Client: A glutamate stands out on a helical face of my target, the DnaB helicase-like protein from Murinocardiopsis flavida, where my nanobody's CDR2 gathers around it.

The target is: MAPLVVSLESVPAITDPEEAIRSPELAVLSARAHGEENGVVYALYAALMHLDKETGTLYTDYALATLLEPARKQLEDMLATGTYEFQSDFFKRQIAEEVTKGQAESVLLVLDSRGIEVSEEVRERILACTDRDEAEKWIKRAATAQSADELFD

The starting nanobody is: QVQLQESGGGLVQAGGSLRLSCAASGRTFSLRATGWFRQAPGKEREFVAAVLWRSGSTYYADSVKGRFTISRDNAKNTVFLQMNSLKPEDTAVYYCAGANSLLYILNPDEYDYWGKGTQVTVSS

Co-folded model of the target and the binder:
Amino acid sequence: MAPLVVSLESVPAITDPEEAIRSPELAVLSARAHGEENGVVYALYAALMHLDKETGTLYTDYALATLLEPARKQLEDMLATGTYEFQSDFFKRQIAEEVTKGQAESVLLVLDSRGIEVSEEVRERILACTDRDEAEKWIKRAATAQSADELFD
Amino acid sequence: QVQLQESGGGLVQAGGSLRLSCAASGRTFSLRATGWFRQAPGKEREFVAAVLWRSGSTYYADSVKGRFTISRDNAKNTVFLQMNSLKPEDTAVYYCAGANSLLYILNPDEYDYWGKGTQVTVSS
């Protein structure tokens, strides 16, 4: 146990499910402080679902007593419907958004590491991508492209 | 232990309405959720609707959304299912169920207590 006193303002936003699983208590605080940020409620949900049913019920009661709206209701819905189809579209959308953001950032990282110049317009186009298949295609092309224009068909 | 008793079933014409009641007794403080399930002959028991005791949040199967309303009377430990615009496909034995956890409440295996069921028959 770390006897560190942490204010809510200094708690990081935990969006990585593996990090939340390793520290469920911190995941609850993250969701209390940053519950409207994409991926934060999902990470907490993953942590709670990783726990056994008895422990998960205890932490769920704590989380639902602590979180602010709309994060509290979002978590409640995910937990209540977890094994049925009702949550799958919401859950898939959250995951897809995180993957697409990571892919877009990776495209820019690869191009930068290869010394390929990226205009502000191209940078904005890449970061605005919401199509996972397109972002994945761009990552693969970034490894061999000679200019940023080669990413696009 | 919690005991659950359904009432209000019966025969009704298509387009009609019925109101089911589920009275809970015993250690009702431990309940986190009450749900309604139904089972037609030869089919698996399926989720209909549920309400969470602490928050009052409600959940519905897609097949009944807009037609059925679950509600509760905390003072009497009773949950109601108002069934409107009934169709022949709604014919089934309806079961009230109680759970000590709000997790996975659409899954009948997660419910700890069950009523004996009440028959609802919707004629053409």

Consultant: That is the target's Glu76, numbering each chain sequentially. Every structure and outcome here is a model's prediction, untested by experiment. Each round is compared with the reference, the best design so far. Substituted residues are the nanobody's, and their partners are the target's.

Client: Ser55 in CDR2 hydrogen-bonds to Glu76. Does the Ser55→Gly variant bind more tightly than the reference?

Consultant: No, less tightly, by prediction. Glycine makes no steady contact, and the missing hydroxyl probably explains the loss.

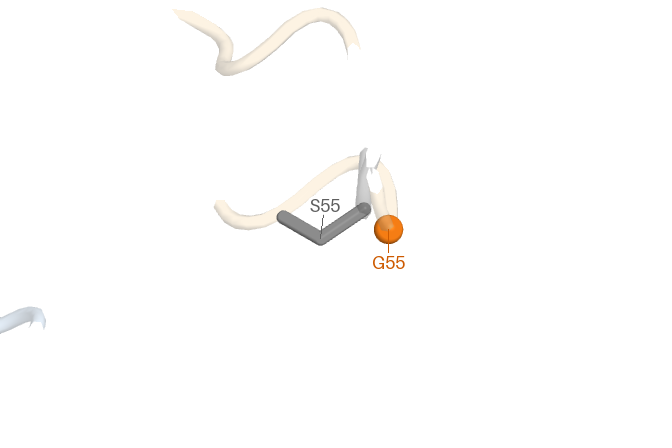
Ser55→Gly, old binder overlaid on the new pose, with the old side chain gray and the new residue orange; target residues, otherwise blue, are too distant to appear. Throughout, dashed lines are the polar contacts of just the one model drawn; the discussion ignores those that don't recur across predictions.

Client: Leu52 in CDR2 rests against Glu76. Tyr104 in CDR3 touches Met49, Gly82 and Thr83, and hydrogen-bonds backbone to backbone with Leu79. Estimate how Leu52→Tyr with Tyr104→Met affects binding.

Consultant: It likely impairs predicted binding greatly. No reliable pose emerges, and neither substitution can be blamed separately.

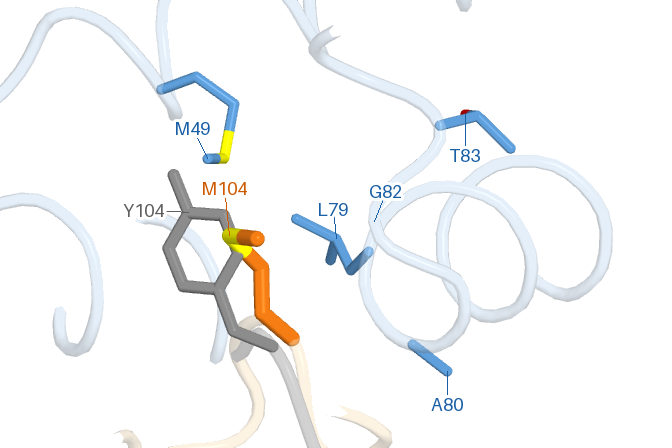
Tyr104→Met beside the target's Met49, Leu79 and Gly82.

Client: Ser57 in CDR2 also hydrogen-bonds to Glu76. Does Ser57→Asp make a better binder?

Consultant: No, a far worse one is predicted, with no dependable placement. Aspartate and Glu76 presumably repel each other.

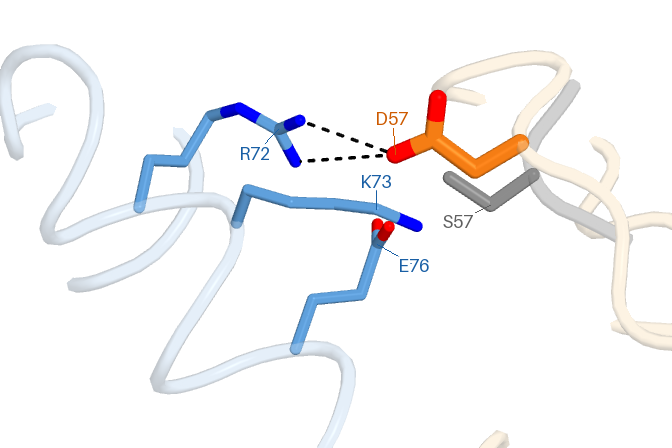
Ser57→Asp near the target's Lys73 and Glu76.

Client: Tyr59 in CDR2 hydrogen-bonds to Asp77 and lies against it, Ala80 and Thr81. Does Tyr59→Asn tighten binding?

Consultant: No, computed binding is much weaker and the pose uncertain. Asparagine is probably too short to replace the ring's packing and hydroxyl.

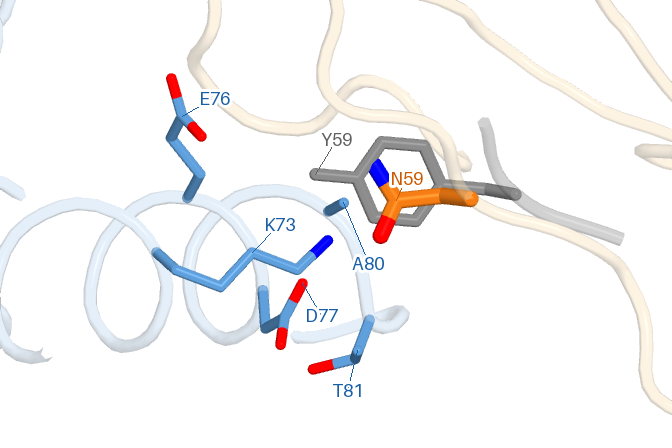
Tyr59→Asn near the target's Asp77, Ala80 and Thr81.

Client: What is your estimate for Ser55→Asp with Tyr104→Glu, changing a Glu76 partner and the ring beside Met49?

Consultant: Predicted binding is severely impaired, without a trustworthy pose. Negative charge near Glu76 is a plausible cause, but either substitution could be responsible.

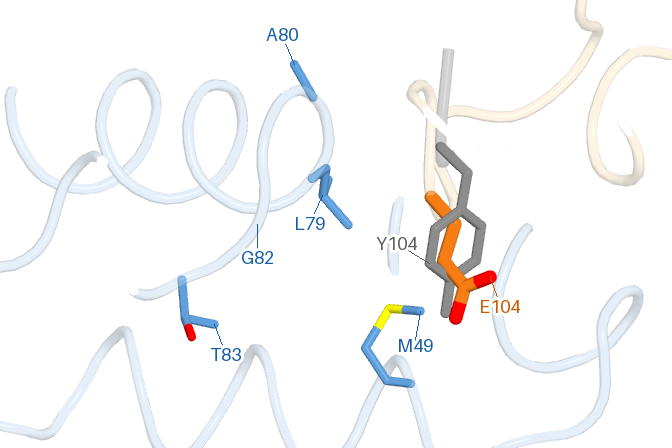
Tyr104→Glu beside the target's Met49, Leu79 and Gly82.

Client: Does Ser57→Asn, replacing a hydroxyl bonded to Glu76, give a better binder?

Consultant: No, a worse one in the model. Asparagine keeps that bond and touches Lys73, so the contacts don't explain the decline.

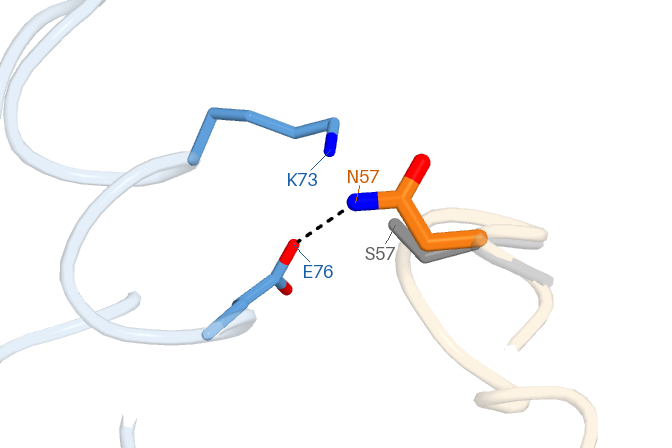
Ser57→Asn with the target's Lys73 and Glu76.

Client: Leu103 in CDR3 leans on Leu79. Does the Leu103→Ile variant hold more tightly?

Consultant: Yes, more tightly, the model predicts, and it becomes the reference. Isoleucine reaches Met49 as well as Leu79, perhaps fitting that hydrophobic patch better.

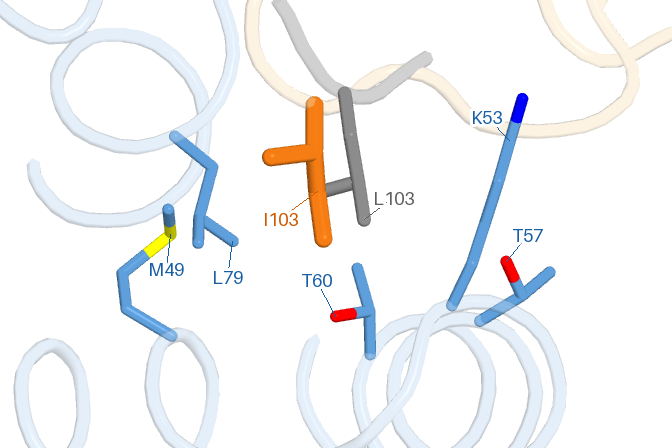
Leu103→Ile with the target's Met49 and Leu79.

Client: Ser57 now hydrogen-bonds to Lys73 and Glu76. Estimate the effect of Ser57→Arg.

Consultant: It likely impairs modelled binding. Arginine forms salt bridges with Glu69 and Glu76 and touches Lys73, but the nanobody's Arg54 loses its bridge to Asp61. Accommodating the long side chain may shift the loop.

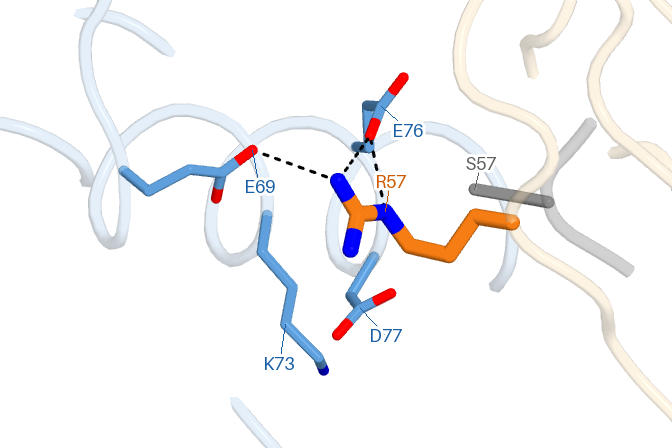
Ser57→Arg with the target's Glu69, Lys73 and Glu76.

Client: Besides Ser57's bonds to Lys73 and Glu76, CDR3's Leu102 contacts Thr60 and Leu79. Does Ser57→Thr with Leu102→Tyr make a better binder?

Consultant: Yes, it is predicted to, and both carry forward. The new threonine bonds to Glu76 and nestles against it and Lys73. Tyr102 spans the target's Thr57, Thr60, Leu64 and Leu79 and hydrogen-bonds to Asp61. The nanobody's Arg32 gains contact with the target's Thr57, while Tyr59 leaves Thr81. Fuller packing probably helps, though the credit can't be divided.

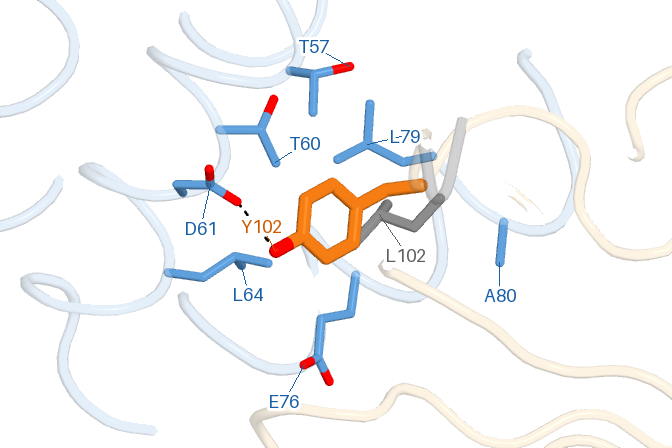
Leu102→Tyr with the target's Thr57, Thr60, Asp61, Leu64 and Leu79.

Client: Leu52 still rests on Glu76. Is the Leu52→Lys variant tighter?

Consultant: No, it is expected to be far weaker, with no convincing pose. Despite the opposite charges, this spot may need leucine's compact, nonpolar shape.

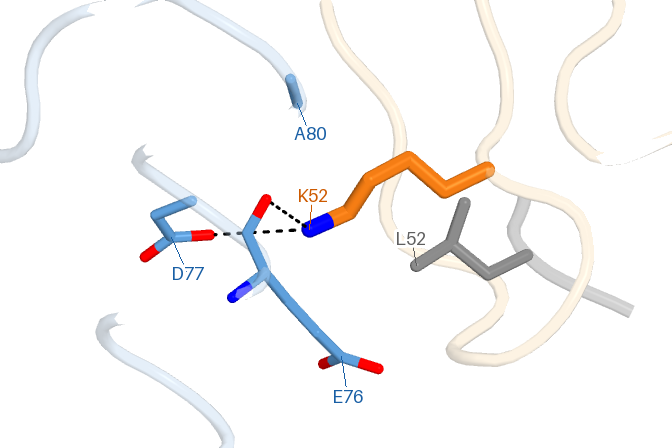
Leu52→Lys near the target's Glu76, Asp77 and Ala80.

Client: How would you rate Ser55→Thr, given serine's bond to Glu76?

Consultant: It likely improves predicted binding, and becomes the reference. Threonine keeps the bond and adds packing against Leu64 and Glu76, plausibly through its extra methyl group.

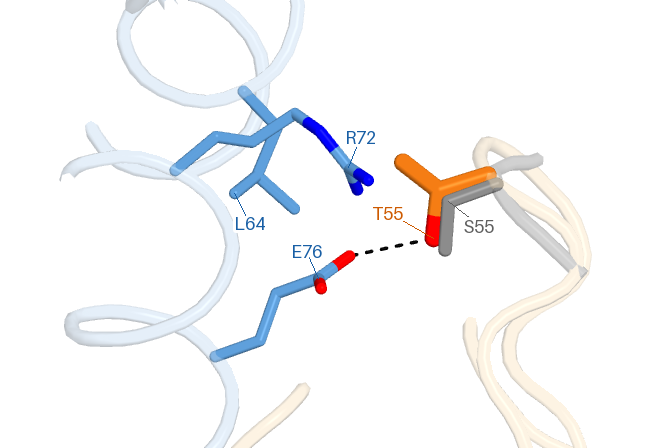
Ser55→Thr with the target's Leu64, Arg72 and Glu76.

Client: Tyr102 covers the surface around Thr60 and Leu79 and bonds to Asp61. Does Tyr102→Lys make a better binder?

Consultant: No, a much worse one is computed, and its placement is unreliable. Lysine might pair with Asp61, but probably covers the nonpolar surface poorly.

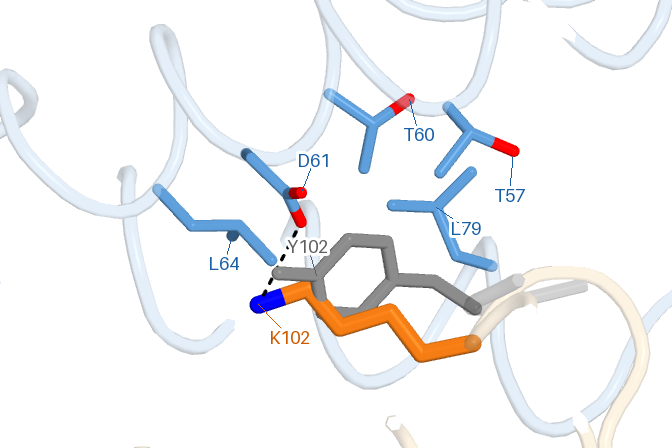
Tyr102→Lys near the target's Thr60, Asp61, Leu64 and Leu79.

Client: Tyr104 touches Met49 and Gly82 and has its backbone bond to Leu79. Does Tyr104→Arg bind more tightly?

Consultant: No, about as tightly in the prediction, so tyrosine stays. Arginine loses Met49 but keeps Gly82 and the backbone bond, suggesting the ring is dispensable.

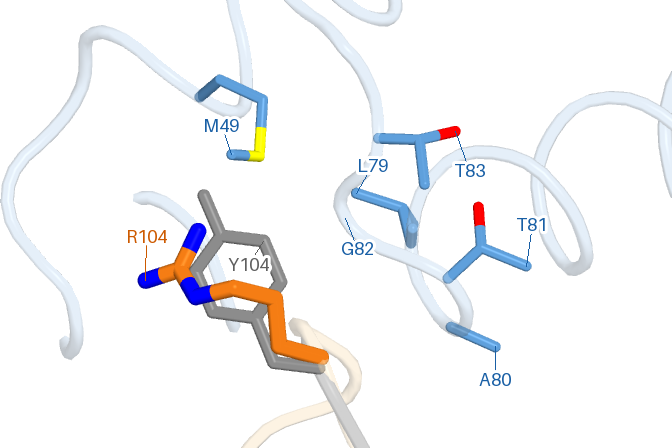
Tyr104→Arg with the target's Met49, Leu79 and Gly82.

Client: And your estimate for Tyr104→Thr, starting from those same contacts?

Consultant: It likely impairs computed binding badly. Threonine retains only Gly82, without the backbone bond. Tyr102 gains packing on Asp61, but the nanobody's Thr57 loses Lys73, Ile103 loses Met49, and its Glu110 loses a salt bridge to Lys53. Branching next to the backbone may distort CDR3.

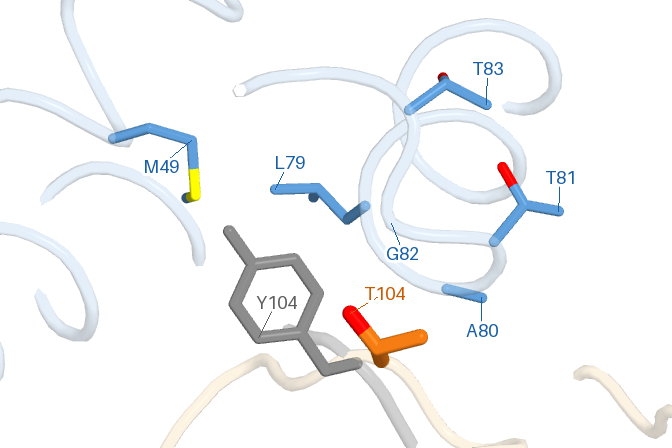
Tyr104→Thr with the target's Met49, Leu79 and Gly82.

Client: Ile103 sits against Met49 and Leu79. Is Ile103→Asp an improvement?

Consultant: No, it's about the same by prediction, and isoleucine stays. Aspartate touches only Met49, while the nanobody's Arg54 gains contact with Asp61. The contacts don't readily explain this tolerance for charge.

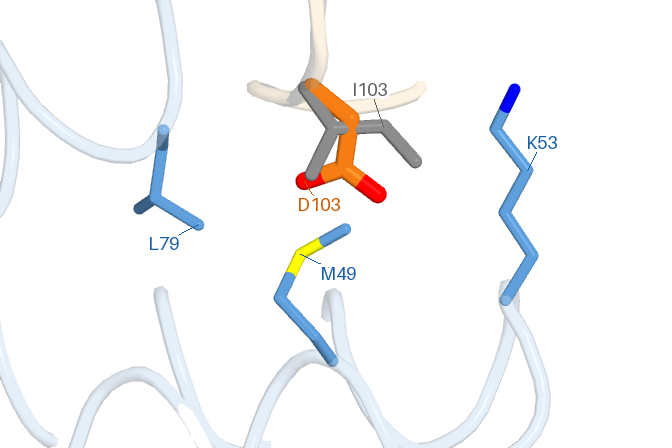
Ile103→Asp with the target's Met49, Lys53 and Leu79.

Client: Thr55 contacts Leu64 and bonds to Glu76. Does Thr55→Leu grip more tightly?

Consultant: No, far less tightly in the model. Leucine gives up both partners and touches Arg72 instead, probably because it is bulkier and lacks a hydroxyl.

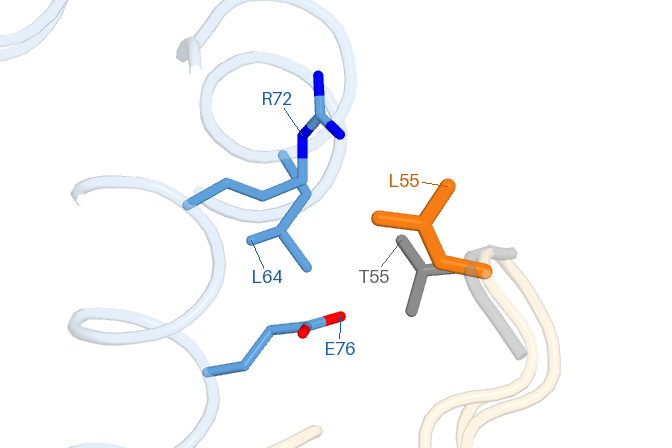
Thr55→Leu with the target's Leu64, Arg72 and Glu76.

Client: Tyr104 still meets Met49, Gly82 and Leu79's backbone, while Leu106 in CDR3 now only grazes Ala80 and Thr81. Estimate Tyr104→Met with Leu106→Ile.

Consultant: The pair likely impairs predicted binding. The backbone bond survives and both new residues contact Thr81, but position 104 loses Met49 and Gly82. That may be the cost, though neither substitution is isolated.

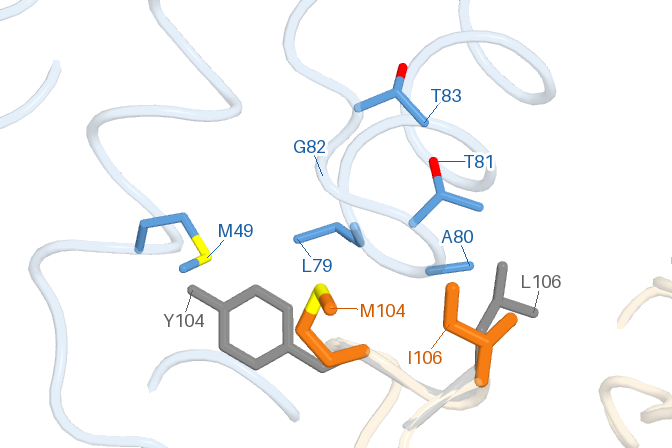
Tyr104→Met and Leu106→Ile with the target's Met49, Thr81 and Gly82.

Client: Does Ile103→Leu, at the contact with Met49 and Leu79, make a better binder?

Consultant: No, it's predicted to be little different, so the reference stands. Leucine now reaches both partners too, suggesting isoleucine's earlier advantage depended on its surroundings.

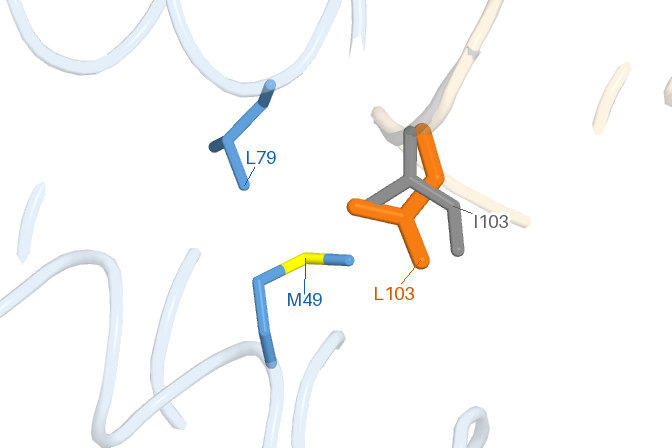
Ile103→Leu with the target's Met49 and Leu79.

Client: Which design comes out best overall?

Consultant: The one combining Ser55→Thr, Ser57→Thr, Leu102→Tyr and Leu103→Ile. It is predicted to bind far better than the start, with a confidently modelled interface.

Its sequence is: QVQLQESGGGLVQAGGSLRLSCAASGRTFSLRATGWFRQAPGKEREFVAAVLWRTGTTYYADSVKGRFTISRDNAKNTVFLQMNSLKPEDTAVYYCAGANSYIYILNPDEYDYWGKGTQVTVSS

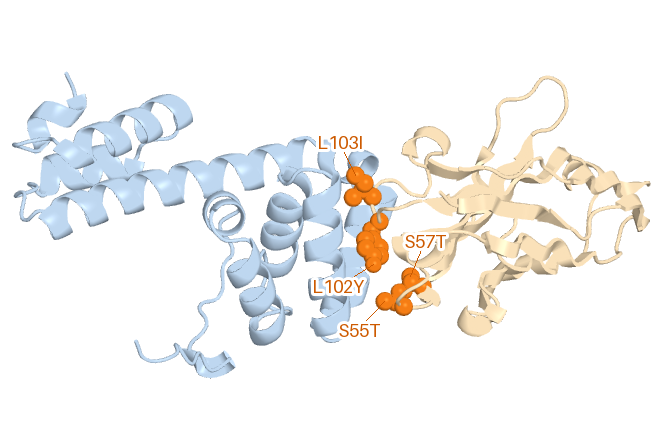
The final complex, with the target pale blue, the nanobody pale orange and side chains that differ from the start as orange spheres.

Client: So what does this target want from a binder?

Consultant: The predictions favor small hydroxyl side chains around its Glu76, with threonine at nanobody positions 55 and 57 supplying both hydrogen bonds and packing. Keep Leu52 against Glu76 and Tyr59 over Asp77 and Ala80.

In CDR3, they favor tyrosine at 102, covering nonpolar surface while bonding to Asp61, though it arrives only in a pair. Position 103 is forgiving. At 104, tyrosine or arginine preserves both the Gly82 contact and the backbone bond to Leu79. The nanobody's Ile105 bonds to Ala80's backbone, and its Arg32 and Glu110 form salt bridges with Asp61 and Lys53, though none of these is varied.

The predictions argue against acidic or larger residues at 57, glycine or leucine at 55, asparagine at 59, threonine at 104, and lysine at 52 or 102. Near this target's acidic residues, a snug fit appears to matter more than added positive charge.